Designing a nanobody against a bacterial histidine kinase

Target, a bacterial histidine kinase: MSELRELARGIHPAILTEEGLGAAVESAAGRSAVPVQVHIDLNGRMPEPVEATAYFVVTESLANVAKYAHASSVRVEVARRDGTLHVEVSDDGQGGADIGRGSGLRGLEDRVAAVGGRLRIESPMGNGTRVVAEIPSDA

Starting nanobody, numbered sequentially along its chain: QVQLQESGGGLVQAGGSLRLSCAVSGITFSDYKFYWYRQAPGKQRELVAIILRSGSTYYADSAKGRFTISRDNTKNTVYLQMDNLKPEDTAVYYCNAFTLTSDYWGQGTQVTVSS

Backbone model:
């Protein structure tokens, strides 16, 4: 288990603070055992709670892929559009995520809501899992 | 069938107060988070307030200190108490029930604040 993942749960990694959300996401994706395609479309910095929450969505989703999905690939999109930060993590795995148990999705949802955002999940059996967060980015 | 019915809107003078209600049926109320959004003519819909299942709340900057969201799990109703209203608060206000997999909207109630 990565020390960086443990630090991200309790404090910001230095790359997020110093280099921003895009660099932090690319770093997290590079550590994934499952191949990750990353698309970043960000312009400037956002308030610390927004960046931290978005980063947490990505890292927790990648951890779930590693633990549960049996996926061959993952796509991560992070884009800021009209005052809203869009974060999406999609895998091509087995789907059927247990929304009520074991995956941390309820805690992730609550954390996203605490910064004014919304978290959606689509995980039909046999058709991968798609996690989408939309977070107001203009604090 | 899921229904969210807003009420309590109307015309009010600046500095006044309104209490919006959202009566909810067709879902297990205690399993949902509830949102209030508003949309003024010609503007995008914007978040006003959130109440979590736990009762914890979030407010957009435009609402902080003036608006209070609450829920009554025994009446299956969500409220938005709006105080010290300003002309800028004029909008249609929408109640929204949300979970990770479900997203239900009311039809909205008009709030008009005159100067």
């Amino acid at each position: 288990m990565s020390e960086l993942r443990e630090l991200a749960r309790g404090i910001h990694p230095a790359i997020l603070t110093e280099e921003g959300l895009g660099a932090a996401v690319e770093s997290a994706a590079g550590r994934s055992a499952v191949p990750v395609q990353v698309h970043i479309d960000l312009n400037g910095r956002m308030p610390e709670p927004v960046e931290a929450t978005a980063y947490f969505v990505v890292t927790e989703s990648l951890a779930n892929v590693a633990k549960y999905a049996h996926a061959s690939s993952v796509r991560v999109e992070v884009a800021r559009r009209d005052g809203t930060l869009h974060v999406e993590v999609s895998d091509d795995g087995q789907g059927g995520a247990d929304i009520g148990r074991g995956s941390g999705l309820r805690g992730l949802e609550d954390r996203v809501a605490a910064v004014g955002g919304r978290l959606r999940i689509e995980s039909p059996m046999g058709n991968g899992t798609r996690v989408v967060a939309e977070i107001p980015s203009d604090a | 069938q899921v229904q969210l019915q807003e009420s309590g809107g109307g015309l009010v003078q600046a500095g006044g107060s309104l209490r919006l209600s959202c009566a909810v049926s067709g879902i297990t109320f205690s399993d949902y988070k509830f949102y209030w959004y508003r949309q003024a003519p010609g503007k995008q819909r914007e978040l006003v307030a959130i109440i979590l299942r736990s009762g914890s709340t979030y407010y957009a900057d435009s609402a902080k200190g003036r608006f209070t969201i609450s829920r009554d799990n025994t009446k299956n109703t969500v409220y938005l108490q709006m105080d010290n209203l300003k002309p800028e608060d004029t909008a249609v206000y929408y109640c929204n029930a949300f979970t990770l997999t479900s997203d239900y909207w009311g039809q909205g109630t008009q709030v008009t604040v005159s100067s």

The structures and binding effects described here all come from computational prediction, and none has been measured.

1. What happens when the nanobody takes Y35→L, exchanging a tyrosine in CDR1 for leucine? Result: the predicted effect is negative, and the starting design remains the incumbent, the best design so far. Y35 hydrogen-bonds to the backbone of target G117 and rests against target R118. Leucine has neither the hydroxyl nor the flat ring, so losing either could be responsible. The new complex cannot be modelled with confidence, which leaves the leucine's contacts unknown.

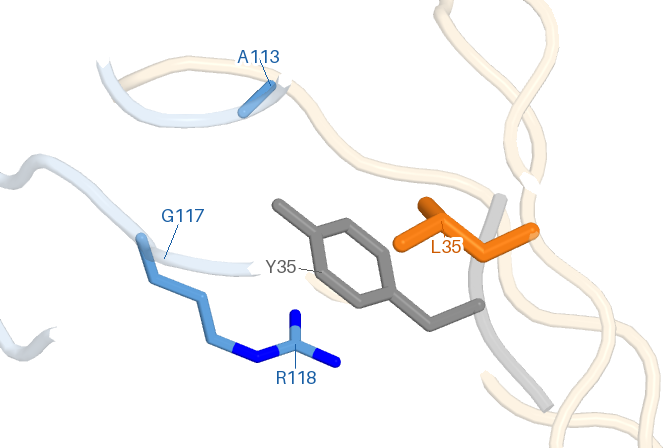
Y35→L is shown near target A113, G117 and R118, with the old side chain in gray, the new one in orange and the target's residues in blue. The close-ups each come from a single predicted structure, whose polar contacts are dashed; only those that persist from model to model count as bonds in the text.

2. How does the same exchange fare in CDR2, as Y58→L? Result: this design ranks worse, so the starting sequence stays. The tyrosine lies against A114, in a helix of the target, while the leucine version has no reliable placement. Hydrophobic character alone seems insufficient at this position.

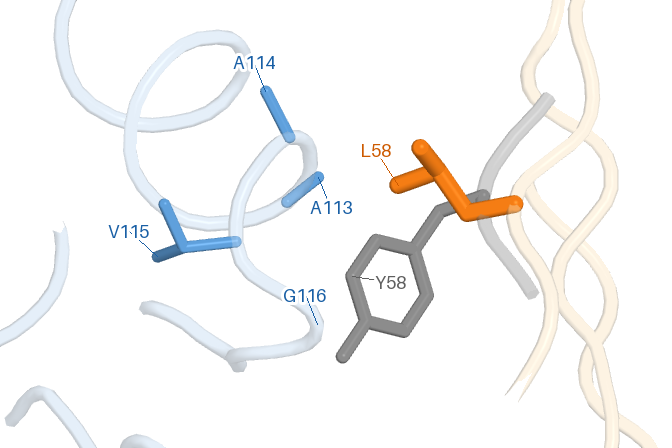
Y58→L is shown beside target A113, A114, V115 and G116.

3. What does I50→N do, putting a polar amide in place of a hydrophobic side chain in CDR2? Result: the modelled interaction gets much stronger, and this design becomes the incumbent. Where I50 sits against target G116, N50 forms a hydrogen bond to the backbone of target A113. Elsewhere in the nanobody, K33 gains packing and a salt bridge with target D110, Y35 settles against target G117, and Y58 loses its contact with target A114. Small residues such as alanine and glycine leave the main chain accessible, so a likely explanation is that asparagine supplies a polar partner that isoleucine cannot.

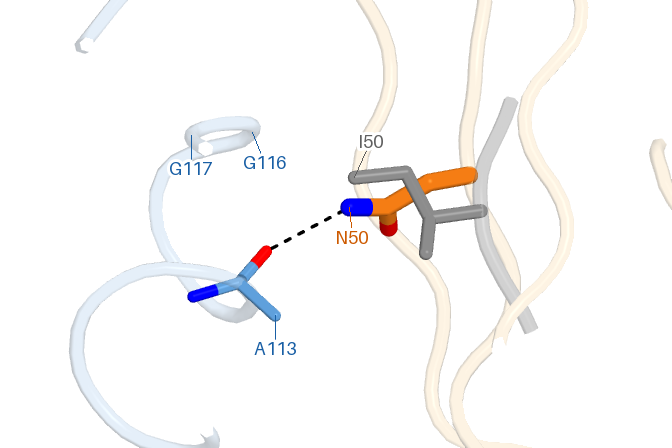
I50→N is shown with target A113, G116 and G117.

4. With N50 in place, what follows from T99→Y in CDR3? Result: the substitution is predicted to diminish binding and is dropped. The threonine only grazes target E109 and L119. Tyrosine reaches target R106 with a hydrogen bond, and nanobody D103 gains a salt bridge to target R120. However, nanobody Y37 loses its hydrogen bond to target R118, and nanobody L100 comes away from target L105 and L119. The larger side chain appears to disturb contacts worth more than those it adds.

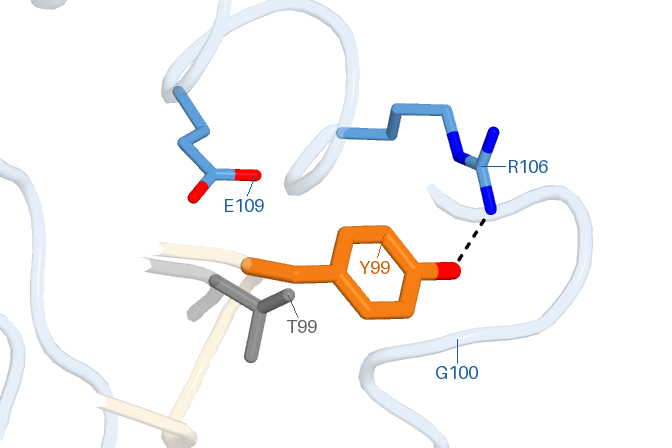
T99→Y is shown near target G100, R106 and E109.

5. How does the interface respond to L52→F in CDR2? Result: the design ranks far worse, and the incumbent keeps its leucine. L52 sits against target A113, but the prediction finds no dependable arrangement with phenylalanine. A larger, rigid ring may not fit so close to the helix, although there are no trustworthy contacts to confirm this.

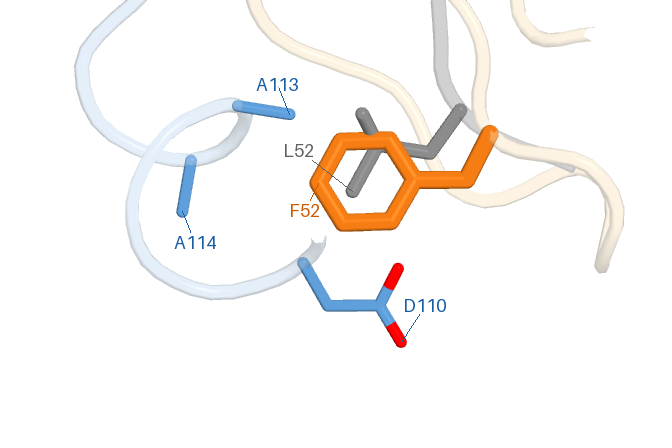
L52→F is shown beside target D110, A113 and A114.

6. What is the effect of Y35→F, which keeps the CDR1 ring without its hydroxyl? Result: the nanobody is predicted to bind much more weakly, so Y35 stays. Phenylalanine lies against target G117 and R118 just as tyrosine does, but the hydrogen bond to the G117 backbone is gone. Because the packing survives, this comparison points to the hydroxyl as the important feature. That also fits the setback with leucine, though it does not explain why phenylalanine costs more against its own incumbent.

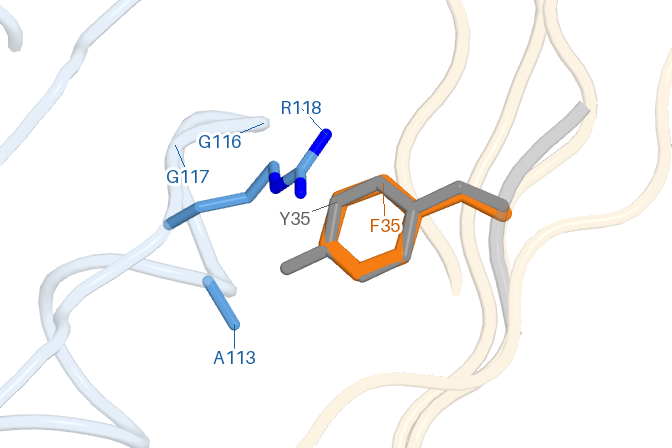
Y35→F is shown with target A113, G116, G117 and R118.

7. What comes of L100→M, which trades a branched CDR3 side chain for a longer, more flexible one? Result: the substitution is predicted to boost binding and joins N50 in the incumbent. Methionine touches the same target residues as leucine, namely I99, L105, E109, L119 and I121, and keeps the main-chain hydrogen bond with I121. Its backbone bond to target E109 is absent in this model. Nanobody D103 gains a salt bridge to target R120, while K33 stops packing against target D110. Methionine may mould itself better to this largely hydrophobic patch, but the contacts alone do not settle the cause.

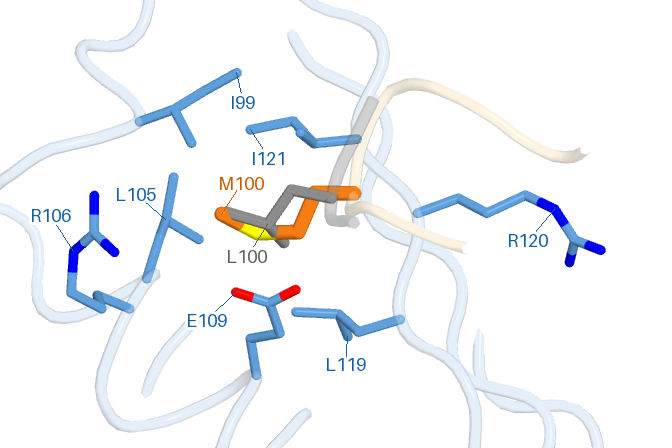
L100→M is shown among target I99, L105, E109, L119 and I121.

8. Where does Y58→G in CDR2 leave the design? Result: the predicted effect is strongly negative, and the incumbent stands. In the incumbent, Y58 lies against target V115 and G116. The glycine variant yields no reliable model of the complex. Glycine both removes the side chain and makes the backbone more flexible, and either change could contribute.

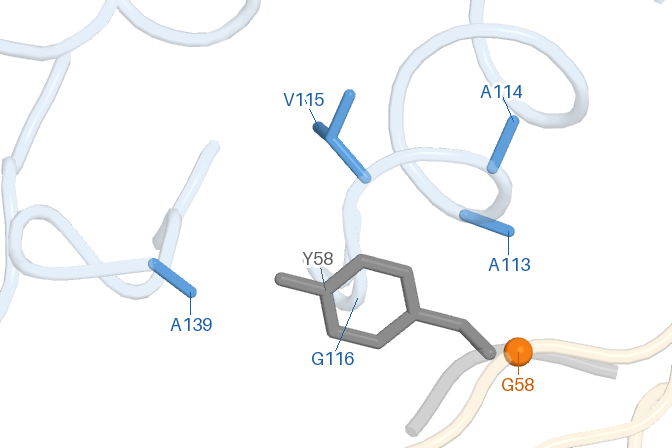
Y58→G is shown near target A113, A114, V115, G116 and A139.

9. And what of Y58→D, with a short, acidic side chain at that position? Result: the modelled interaction gets much weaker, so the substitution is discarded. Here too the bound arrangement is uncertain. The tyrosine's partners, target V115 and G116, offer no positive charge, so aspartate plausibly gives up the ring's packing without finding anything to pair with.

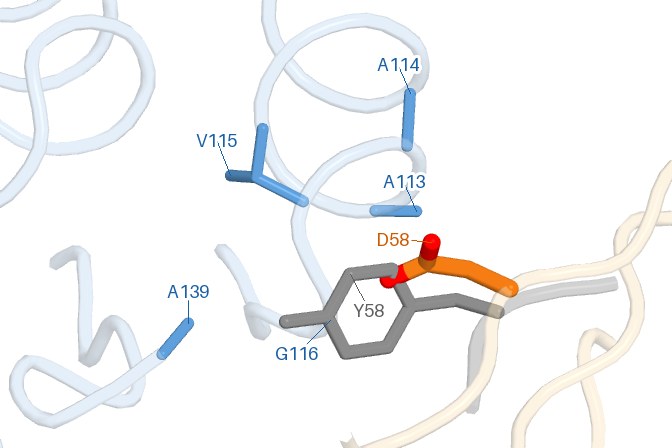
Y58→D is shown beside target A113, A114, V115, G116 and A139.

10. How does Y35→F fare now that the nanobody carries M100? Result: it again ranks far worse, and the incumbent is unchanged. The ring still meets target G117 and R118, and the hydrogen bond to the G117 backbone again disappears. This time Y37, in the nanobody framework, also loses its hydrogen bond to target R118. A large penalty in both backgrounds strengthens the inference that the Y35 hydroxyl matters.

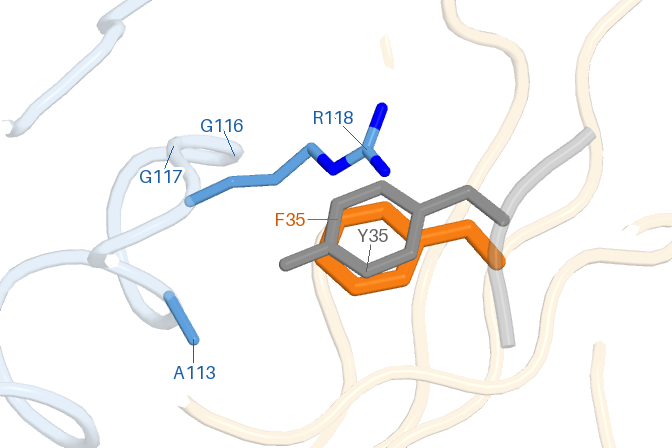
Y35→F is shown alongside target A113, G116, G117 and R118.

11. What happens with Y58→A, which places a methyl group at this CDR2 position? Result: the design is predicted to bind more weakly and is set aside. Tyrosine's packing against target V115 and G116 gives way to faint contact with target A114 and G116. Nanobody T101 picks up a contact with target I99, evidently without making up the difference. Alanine seems too short to cover the surface that the ring occupies.

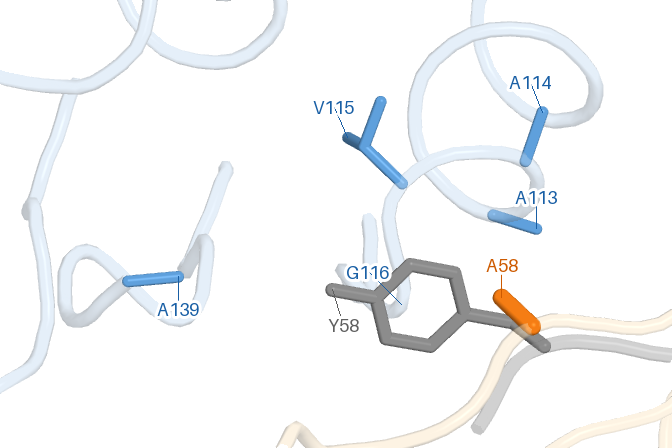
Y58→A is shown with target A113, A114, V115, G116 and A139.

12. What does K33→L do, replacing a charged CDR1 residue with a hydrophobic one? Result: the predicted effect is positive, and the incumbent now carries L33, N50 and M100. Lysine lies against target E109 and A113 and forms a salt bridge with E109, whereas leucine keeps only the packing against E109. In CDR2, L52 gains contact with target D110, and R53 with target R106. A salt bridge can be worth little once the cost of stripping water from its charges is paid, so closer packing by these neighbours may outweigh its loss.

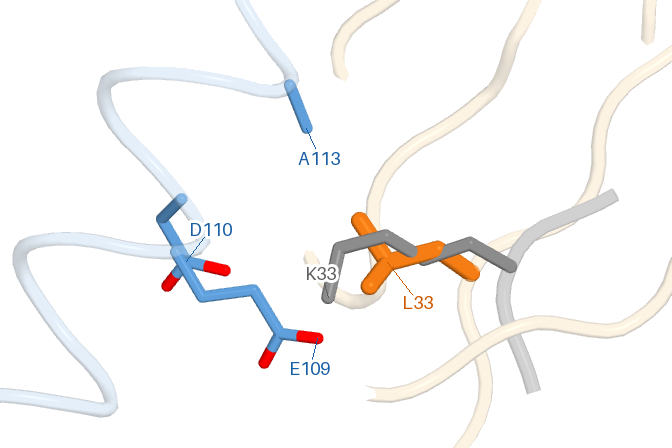
K33→L is shown near target E109, D110 and A113.

13. How does N96→R in CDR3 affect the design? Result: it is predicted to diminish binding sharply, and N96 is retained. Asparagine hydrogen-bonds to target R118. The new arginine presses against R118, bringing positive charges together, and nanobody D103 loses its salt bridge to that same residue. Repulsion and crowding around the target arginine are the likely causes.

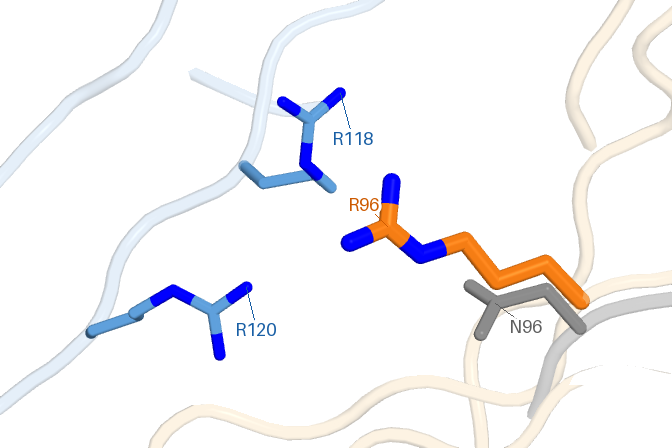
N96→R is shown beside target R118 and R120.

14. What about the opposite charge, N96→D? Result: the design ranks about the same, so the incumbent stays. A salt bridge to target R118 replaces the hydrogen bond. Aspartate may pay more for leaving water, and nanobody D103 already offers R118 a negative partner. Taken together, the variants suggest that position 96 suits a small side chain that accepts a hydrogen bond, whether neutral or acidic.

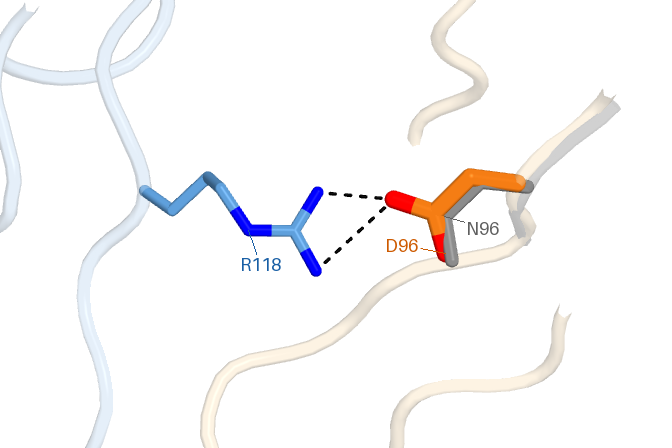
N96→D is shown with target R118.

15. What follows from F98→H, which puts a smaller, polar ring in CDR3? Result: the modelled interaction is essentially unchanged, and F98 is kept. Phenylalanine spreads across target strand residues R118, L119 and R120. Histidine packs only against R118, but hydrogen-bonds to it and to the L119 backbone. Meanwhile, nanobody D103 loses its salt bridge to target R120. The polar gains appear roughly to balance the losses.

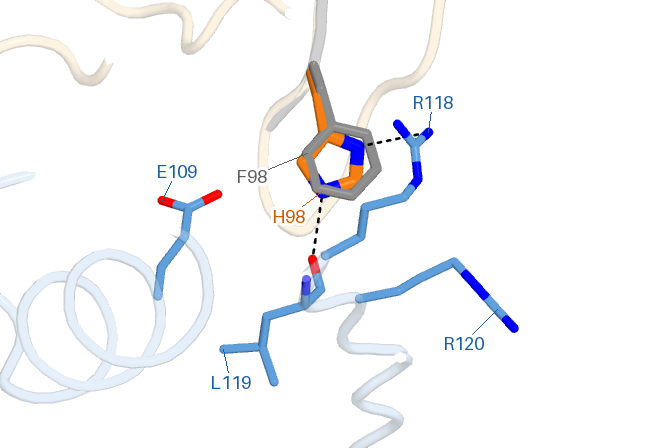
F98→H is shown near target E109, R118, L119 and R120.

16. How does serine compare with asparagine in CDR2, in the substitution N50→S? Result: the modelled interaction gets weaker, and N50 stays. Serine only brushes target A113 and G116, without the hydrogen bond to the A113 backbone. Nanobody Y35 also loses its packing against target G117, Y37 its hydrogen bond to target R118, and Y58 its contact with target A114. Since asparagine outranks both isoleucine and serine, this position seems to need polarity and sufficient reach together.

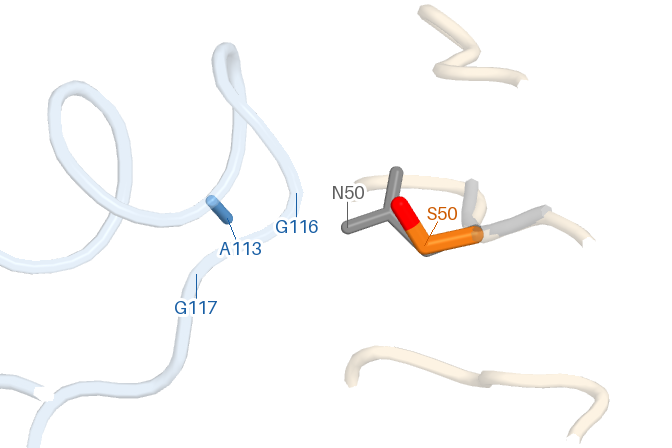
N50→S is shown beside target A113, G116 and G117.

17. What is the effect of Y58→F, which keeps the CDR2 ring without its hydroxyl? Result: the predicted effect is about neutral, and the incumbent keeps Y58. Both rings lie against target A114, V115 and G116. Leucine, glycine, aspartate and alanine all rank worse here, so the aromatic ring appears to be what counts. The same substitution is costly at nanobody position 35, where the hydroxyl has a backbone partner.

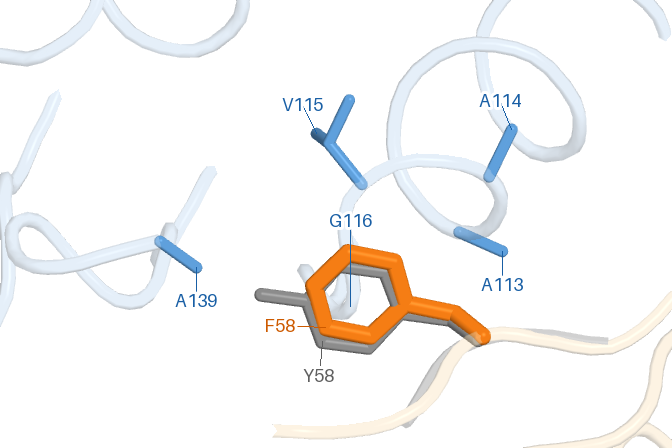
Y58→F is shown with target A113, A114, V115, G116 and A139.

The best design overall is design 12, which combines K33→L, I50→N and L100→M. It is predicted to bind much more tightly than the starting nanobody, and its interface is modelled with confidence.

Final nanobody: QVQLQESGGGLVQAGGSLRLSCAVSGITFSDYLFYWYRQAPGKQRELVANILRSGSTYYADSAKGRFTISRDNTKNTVYLQMDNLKPEDTAVYYCNAFTMTSDYWGQGTQVTVSS

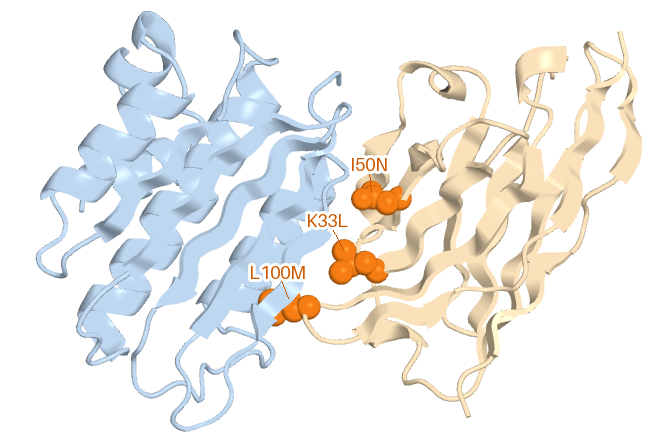
The whole final complex is shown with the target in pale blue, the nanobody in pale orange and the side chains that differ from the start as orange spheres.

Along target A113 to G117, the predictions favor a binder that hydrogen-bonds to the backbone and covers the surface beside it. This calls for asparagine at nanobody position 50, tyrosine with its hydroxyl at 35, and an aromatic ring at 58, where tyrosine and phenylalanine serve about equally. Against the target helix bearing E109, D110 and A113, leucine is preferred to lysine at nanobody position 33 and to phenylalanine at 52.

Around target R118 and R120, the favored design offers hydrogen bonds from nanobody Y37 and N96, salt bridges from D103 and a ring at 98. Aspartate at 96 and histidine at 98 are comparable alternatives, while the roles of Y37 and D103 rest on modelled contacts alone. At nanobody position 100, the predictions favor methionine over leucine for the hydrophobic patch formed by target I99, L105, L119 and I121.

The predictions argue against arginine at nanobody position 96, tyrosine at 99, isoleucine or serine at 50, and removing either the hydroxyl at 35 or the ring at 58. They favor a new hydrogen bond or salt bridge only when it is worth more than the contacts it displaces.